# Shaping a minibinder's interface with a Nocardia DUF6221 protein

The target was a DUF6221 family protein from Nocardia.

Target sequence: MTIEEFIEARLAEDEQIAQAAAGAPWSAPMPPWVHVEAKAIAADKERLGHLGYVGTIDRDIDRTHVIRHDPAHVLRQCAALRTALKTGKTTKEIAAIWSDHSDYEPGWMTDTE

Starting binder sequence: GKLANKLKKIFGKMPNAKGAADLKKIRDELQAAAAEVAAASLSKSEKQEIWDAVRDFLAKYIHKHEGLSDEELLYFAEIISTSFQIAAILKNQ

Structure prediction before any mutation:
């Protein structure tokens, strides 16, 4: 597969997961719970079911990491990466986001000094 | 304190809530109480009392959504979310 086909597949997977996931924003004012704010729940109850509870994360820093990367954040990241990809100048750098993926090819690695 | 006791009374209505109208009343009372918490100048001990009341409620009720109608689930979700909002207000004071 081409590097562009690889990147498109990874972006499409992330977008599909983020679109299916609980809405945004996520917040975690009371440990250990992560929740979806009520406004997002009301707007999308058919997709989210009827509860904005996402789950629990015991360590404060892990929980902070999770809420900073909610589904809306992921979708904005994917959109930005697609825009950057169109320049043709960052293709290998973008592919390297998924350098741990089994379909990633070592020949795509950027020079590192 | 007074706000912590008010919250405990509102939360204490949950076991006897029947249908969407009861849940809507609890949601409305809790949202009004959240506004009172946001406006209050609270001591550390008063904040801790409110925090503990909210934590205890969430621990008991956050998963208690089985068998609710669609309208009941709407108000239930808003009760849970408002409870988290009160916690956020306390952290920002």
């Amino acid at each position: 597969m081409t590097i562009e086909e690889f990147i498109e597949a990874r972006l499409a997977e992330d977008e599909q997961i983020a679109q299916a996931a609980a809405g945004a924003p996520w917040s975690a004012p009371m440990p250990p719970w992560v929740h979806v704010e009520a406004k997002a729940i009301a707007a999308d109850k058919e997709r989210l079911g009827h509860l904005g509870y996402v789950g629990t994360i015991d360590r404060d820093i892990d929980r902070t990491h999770v809420i900073r990367h909610d589904p809306a954040h992921v979708l904005r990241q994917c959109a930005a990466l697609r825009t950057a990809l169109k320049t043709g100048k960052t293709t290998k750098e973008i592919a390297a986001i998924w350098s741990d993926h089994s379909d990633y090819e070592p020949g795509w690695m950027t020079d590192t000094e | 304190g007074k706000l912590a006791n008010k919250l405990k009374k509102i939360f204490g209505k949950m076991p006897n809530a029947k249908g969407a109208a009861d849940l809507k009343k609890i949601r409305d009372e809790l949202q009004a109480a959240a506004a009172e918490v946001a406006a209050a100048s609270l001591s550390k001990s008063e904040k801790q009392e409110i925090w503990d009341a909210v934590r205890d409620f969430l621990a008991k009720y956050i998963h208690k959504h089985e068998g609710l109608s669609d309208e009941e689930l709407l108000y239930f979700a808003e009760i849970i979310s408002t409870s988290f909002q009160i916690a956020a207000i306390l952290k920002n004071q």

Every structure and every effect on binding described here was predicted by computer, not measured.

## The binder's loop and nearby helix 4

With lysine in place of the binder's His65 and methionine in place of its Phe76, the predicted interface was far better than that of the starting design. Position 65, in the loop before helix 4, and position 76, within that helix, both kept packing against target Leu51. New contacts appeared elsewhere, including binder Asp70 with target Lys45 and binder Leu58 with target Met30. The flexible side chains may have let the binder settle more closely, though neither could be credited alone. Both were kept, and this variant became the current lead.

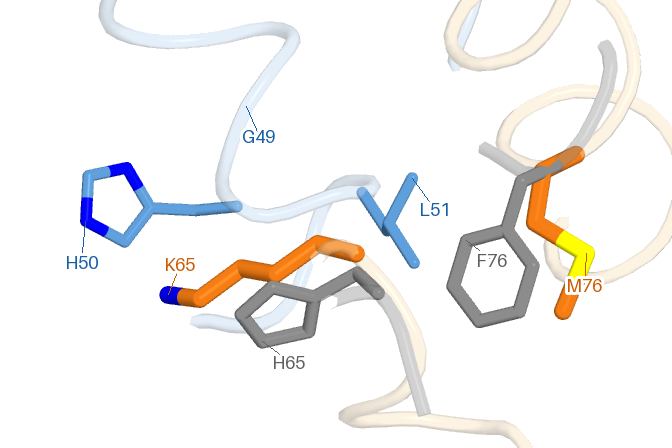
Lysine in place of His65 and methionine in place of Phe76, with old side chains gray, new ones orange, and target Gly49, His50 and Leu51 blue. Throughout, dashed lines are the polar contacts of just the one model drawn; the text counts only contacts that most of the models share.

In models of the complex, a variant with leucine in place of Asp70 and methionine in place of Ala77, both in helix 4, bound less favorably than the current lead. Leu70 gave up the salt bridge to target Lys45 and only grazed target Leu48. Met77 reached target Ile41 and Leu48 as well as Leu51, but this wider packing apparently could not offset the lost charge pair, or was itself a crowded fit.

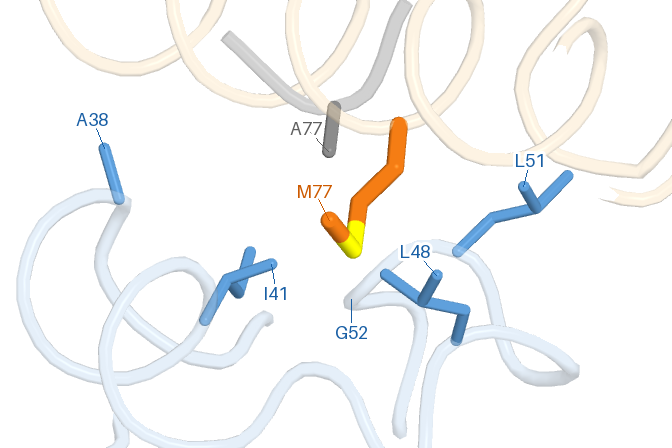
Methionine in place of Ala77, near target Ile41, Leu48 and Leu51.

## Around target Met30 and Trp33

Alanine in place of Phe84, further along helix 4, was expected to weaken binding greatly. The phenyl ring had lain against target Pro29, Met30, Trp33 and His35, whereas alanine reached only His35, and the binder shifted on the target. This single substitution suggested that the ring anchored the complex by covering a largely nonpolar patch.

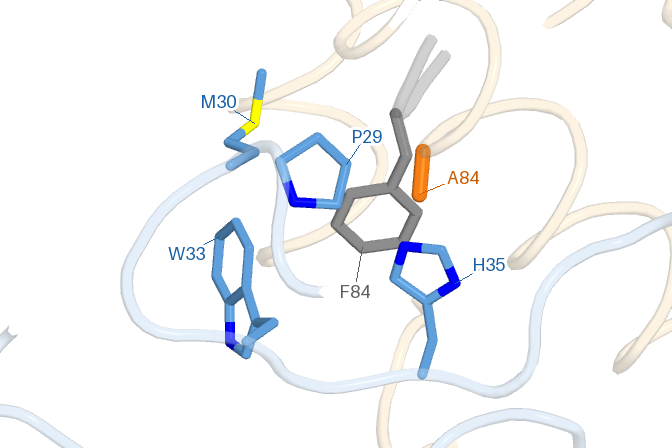
Alanine in place of Phe84, with target Pro29, Met30, Trp33 and His35.

A variant with lysine in place of Ser81 and isoleucine in place of Phe84 was flagged in the predictions as probably much looser than the current lead. Lys81 rested on target Ala38, which serine had only brushed. Ile84, a helical turn away, kept target Pro29 and His35 but lost Met30 and Trp33. A branched aliphatic group seemed a poor stand-in for the ring, although the lysine may have shared the blame.

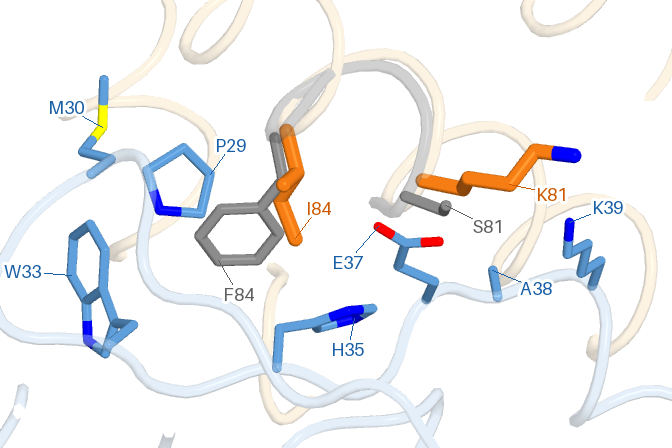
Isoleucine in place of Phe84 and lysine in place of Ser81, with target Pro29, Met30, Trp33, His35 and Ala38.

Between the current lead and a variant with leucine in place of Ala59, in helix 3, neither was predicted to be the better binder. Both side chains touched target Trp33, and the larger one found no additional partner. Alanine stayed.

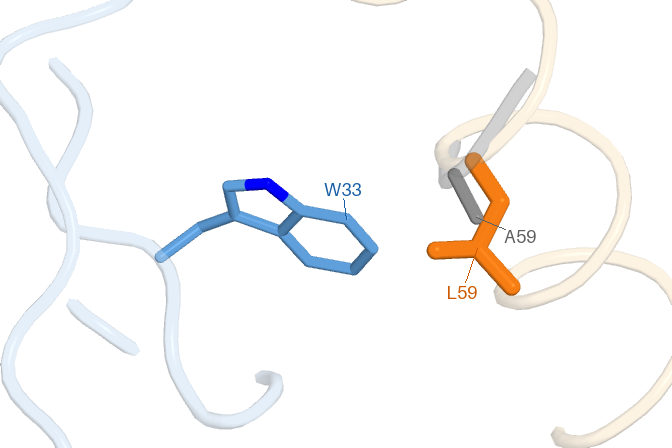
Leucine in place of Ala59, beside target Trp33.

With tryptophan in place of Phe84, the modelled interface was worse than that of the current lead. The indole still met target Met30, Trp33 and His35 but lost Pro29, and packing by binder Leu58, Asp70 and Leu73 thinned. Aromatic character alone was evidently insufficient, and the larger ring may have disturbed how the rest of the binder sat.

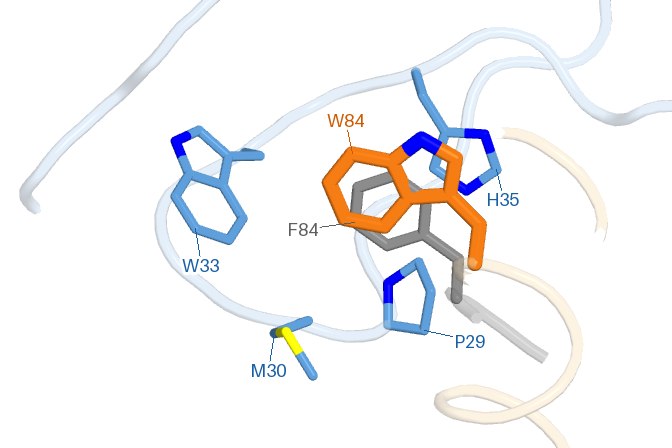
Tryptophan in place of Phe84, with target Pro29, Met30, Trp33 and His35.

In the computed complex, a variant with isoleucine in place of Ala87, in helix 4, bound less favorably than the current lead. Alanine had fitted against target Pro29 and Met30, while isoleucine touched only Met30. In helix 3, binder Trp51 lost target Pro31, and binder Val54 and Leu58 lost target Met30, as though the added bulk had wedged that helix away.

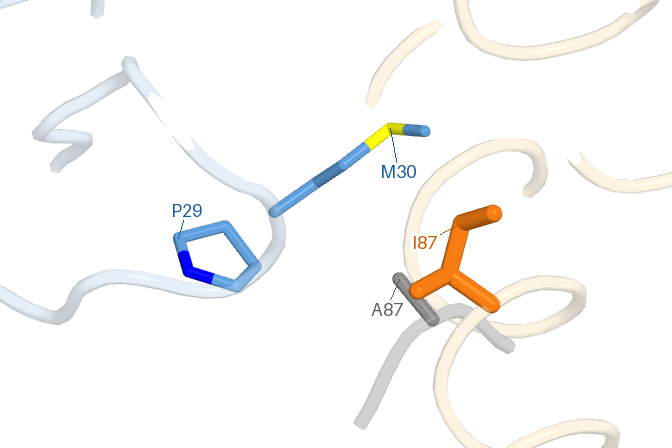
Isoleucine in place of Ala87, beside target Pro29 and Met30.

## The two ends of helix 4 and the adjoining loop

Phenylalanine in place of Leu73, together with leucine in place of Lys91, was expected to weaken binding greatly. Near the start of helix 4, Phe73 traded target Leu48 and Gly49 for Ile41, Lys45, His50 and Leu51, while binder Asp70 and Ala77 lost packing. At the far end, Leu91 touched target Pro29 as lysine had. The ring may have displaced its neighbors, but its effect could not be separated from removing the polar tip at position 91.

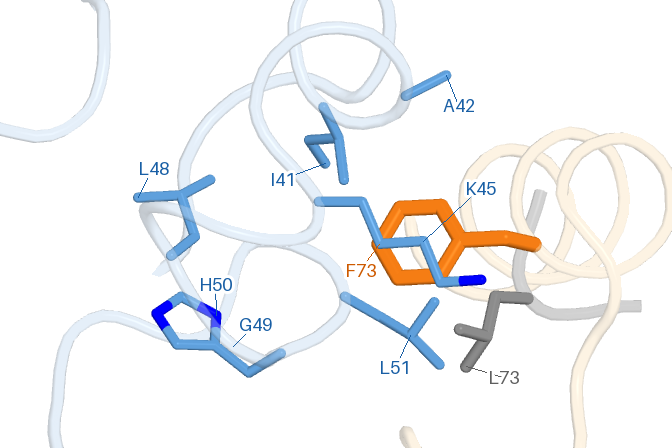
Phenylalanine in place of Leu73, among target Ile41, Lys45, Leu48, Gly49, His50 and Leu51.

Arginine in place of Lys91 was flagged in the predictions as probably tighter than the current lead. It preserved the packing on target Pro29 and added hydrogen bonds to the backbone of target Ala28 and Pro29. With the charge unchanged, the gain plausibly came from the guanidinium group, whose spread of donors can engage neighboring carbonyls at once. This variant became the current lead, carrying Lys65, Met76 and Arg91.

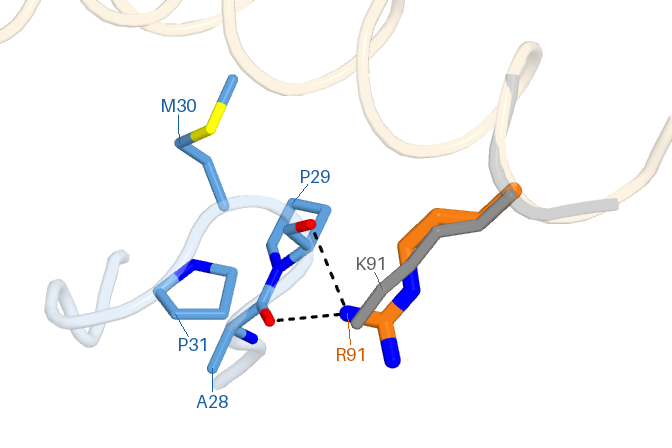
Arginine in place of Lys91, with target Ala28, Pro29, Met30 and Pro31.

Between the current lead and a variant with arginine in place of Lys65 and tyrosine in place of Leu74, the better predicted binder was the lead, by a wide margin. Lys65 had hydrogen bonded to target His50 and packed against Leu51. Arg65 kept Leu51 and bonded to the backbone of target Gly49 and His50, while Tyr74, in helix 4, left target Leu48 for Ala42. These contacts did not readily explain so large a decline.

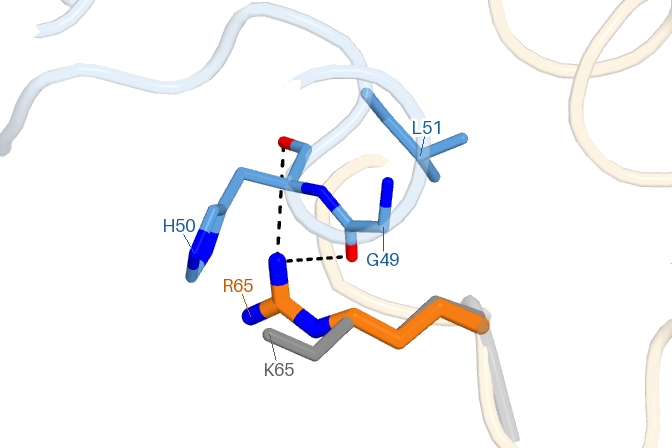
Arginine in place of Lys65, beside target Gly49, His50 and Leu51.

## Along the face of helix 4

With serine in place of Asp70 and aspartate in place of Ala77, the predicted interface was far worse than that of the current lead. Ser70 made no lasting contact, so its position no longer paired with target Lys45. Asp77 exchanged packing on target Leu51 for contact with Gly49 and His50 and hydrogen bonds to the backbone of His50 and Leu51. Those bonds may not have repaid the cost of stripping water from a carboxylate, on top of the lost salt bridge.

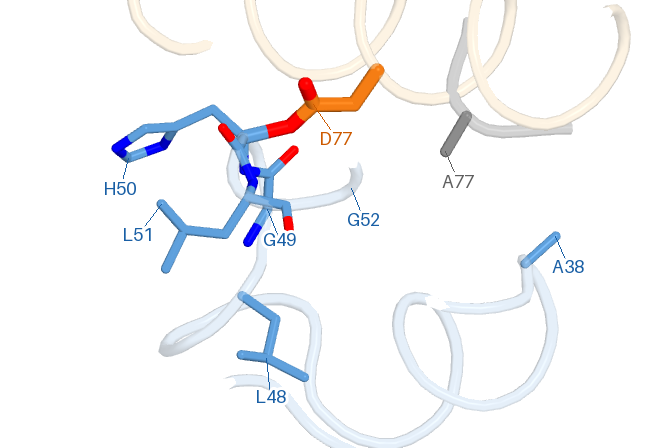
Aspartate in place of Ala77, near target Gly49, His50 and Leu51.

In models of the complex, a variant with aspartate in place of Ser81 bound about as favorably as the current lead. Serine's hydrogen bond to the backbone of target Ala38 gave way to packing against target His35, Glu37 and Ala38. The broader contact may have balanced the lost bond and the repulsion from Glu37. Serine was retained.

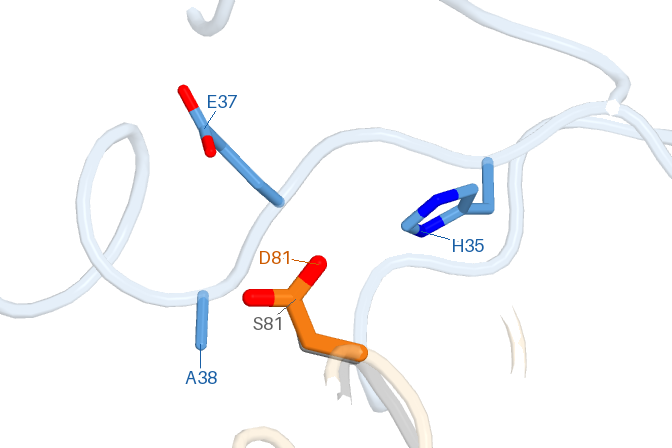
Aspartate in place of Ser81, with target His35, Glu37 and Ala38.

Leucine in place of Asp70, combined with methionine in place of Phe84, was expected to weaken binding sharply. Leu70 found no stable partner and could not form the salt bridge to target Lys45. Met84 held target Pro29, Trp33 and His35 but missed Met30. Both losses echoed earlier variants, and either could have dominated.

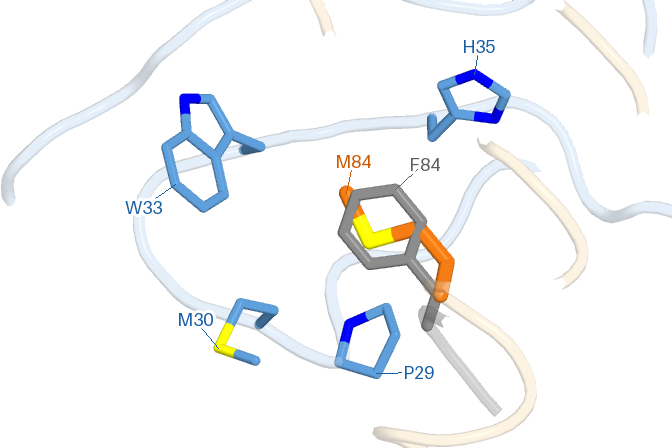
Methionine in place of Phe84, with target Pro29, Met30, Trp33 and His35.

Arginine in place of Ala87 was flagged in the predictions as probably far looser than the current lead. The binder could not be placed reliably on the target, so no new contacts could be read. Taken with the isoleucine result, this suggested that the space against target Pro29 and Met30 suited a small side chain.

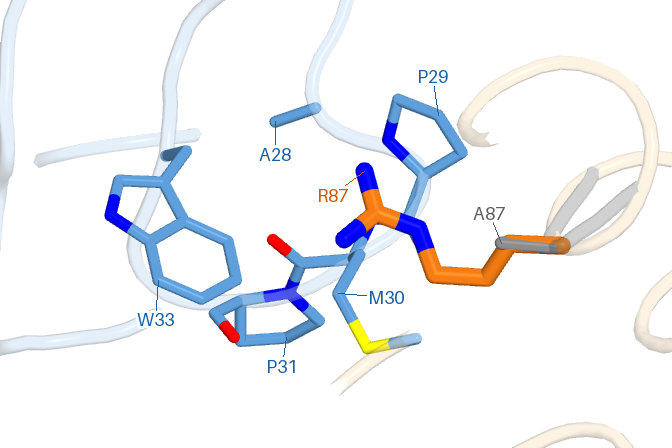
Arginine in place of Ala87, laid onto the earlier design's pose beside target Pro29, Met30 and Trp33.

Between the current lead and a variant with histidine in place of Lys65 and aspartate in place of Ala77, the predictions strongly preferred the lead. His65 kept target Leu51 but lost the hydrogen bond to target His50. Asp77 lay against both of those residues, and binder Asp70 lost its salt bridge despite being unchanged. A charge beside nonpolar Leu51 again looked unsuitable, although it was not tested alone.

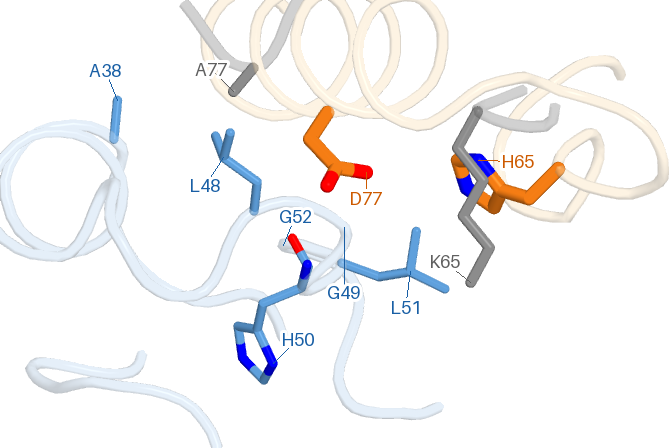
Aspartate in place of Ala77 and histidine in place of Lys65, near target Gly49, His50 and Leu51.

With lysine in place of both Ser81 and Arg91, the computed interface was worse than that of the current lead. Lys81 touched target His35 instead of bonding to target Ala38. Lys91 hydrogen bonded to the backbone of target Pro29 but not Ala28, consistent with the advantage arginine had shown on its own.

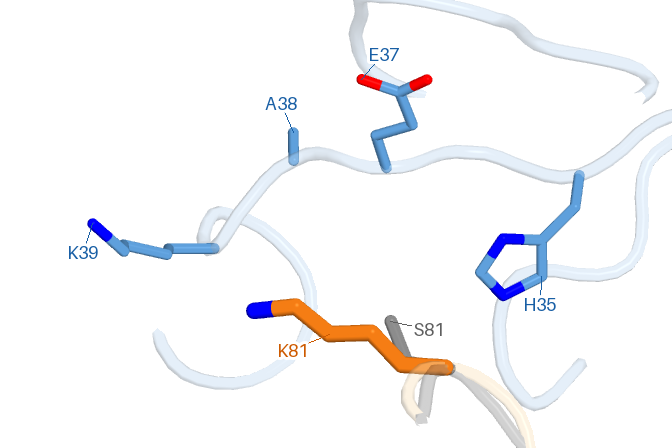
Lysine in place of Ser81, with target His35, Glu37, Ala38 and Lys39.

## The loop and the flanks of the interface

In the modelled complex, a variant with leucine in place of Ile62, in the binder's loop, bound about as favorably as the current lead. Both isomers nestled against target Trp33 and Tyr53, suggesting that these aromatic residues accepted either branching pattern. Isoleucine was kept.

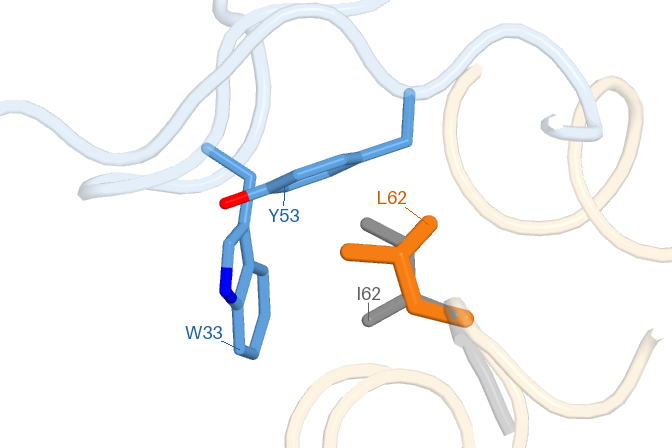
Leucine in place of Ile62, beside target Trp33 and Tyr53.

Asparagine in place of Gln85 and tyrosine in place of Arg91, both in helix 4, were together expected to weaken binding greatly. Position 85 remained marginal, skimming target His35 instead of Glu37. Tyr91 lost the backbone hydrogen bonds to target Ala28 and Pro29 and scarcely reached the proline. That made it the likelier cause, though the pair left this unproven.

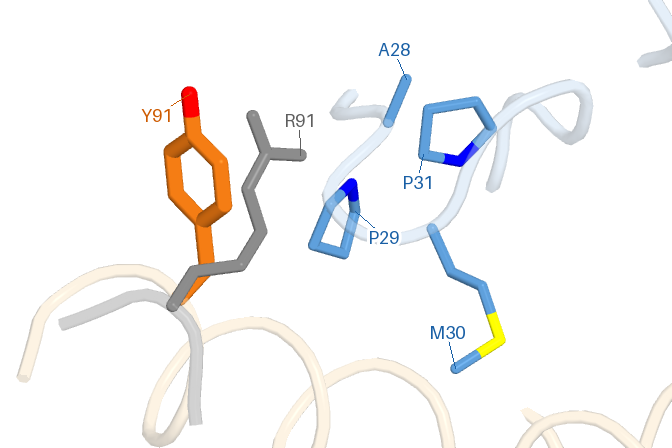
Tyrosine in place of Arg91, with target Ala28, Pro29, Met30 and Pro31.

A variant with histidine in place of Lys65 and serine in place of Ala77 was flagged in the predictions as probably much looser than the current lead. His65 hydrogen bonded to the backbone of target Gly49 instead of to His50, and Ser77 still touched target Leu51. Binder Asp70 and Leu74 lost their packing on target Lys45 and Leu48, respectively. The altered loop bond or the added polarity at position 77 may have unsettled this end of the interface.

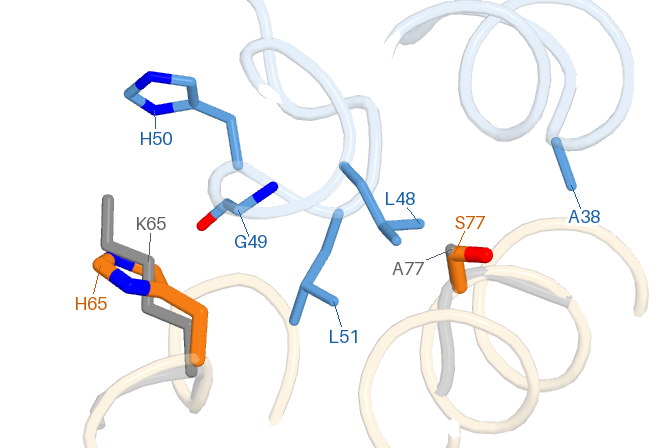
Serine in place of Ala77 and histidine in place of Lys65, near target Leu48, Gly49, His50 and Leu51.

## The whole interface

The best design overall carried lysine in place of His65, methionine in place of Phe76 and arginine in place of Lys91. Its interface was modelled with confidence, and it was predicted to bind far better than the starting design.

Final binder sequence: GKLANKLKKIFGKMPNAKGAADLKKIRDELQAAAAEVAAASLSKSEKQEIWDAVRDFLAKYIHKKEGLSDEELLYMAEIISTSFQIAAILRNQ

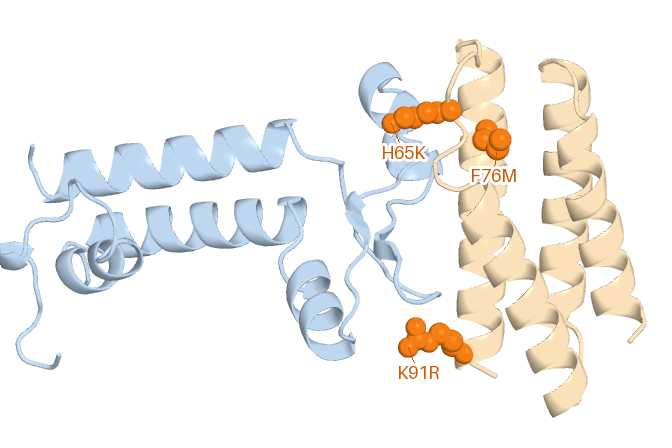
The final complex, with the target pale blue, the binder pale orange and the side chains that differ from the start as orange spheres.

The predictions favored a binder that covered target Pro29, Met30, Trp33 and His35 with phenylalanine at position 84. Beside it, they preferred a small alanine at 87 and an arginine at 91 that could bond to the target's backbone. Binder Trp51, Val54, Arg55 and Leu58 completed the packing from helix 3. Around target Lys45 to Leu51, the favored arrangement paired binder Lys65 with Met76 and kept an acidic Asp70, leucines at 73 and 74, and a small nonpolar Ala77, although all the evidence there came from combined substitutions.

Leucine at binder position 59 or 62 and aspartate at 81 were tolerated without predicted gain. The predictions argued against shrinking or enlarging Phe84 and against adding bulk at 87. Less directly, they also disfavored losing the Asp70 salt bridge, putting aromatic rings at 73 or 74, making 77 polar, placing lysine at 81, or placing leucine or tyrosine at 91.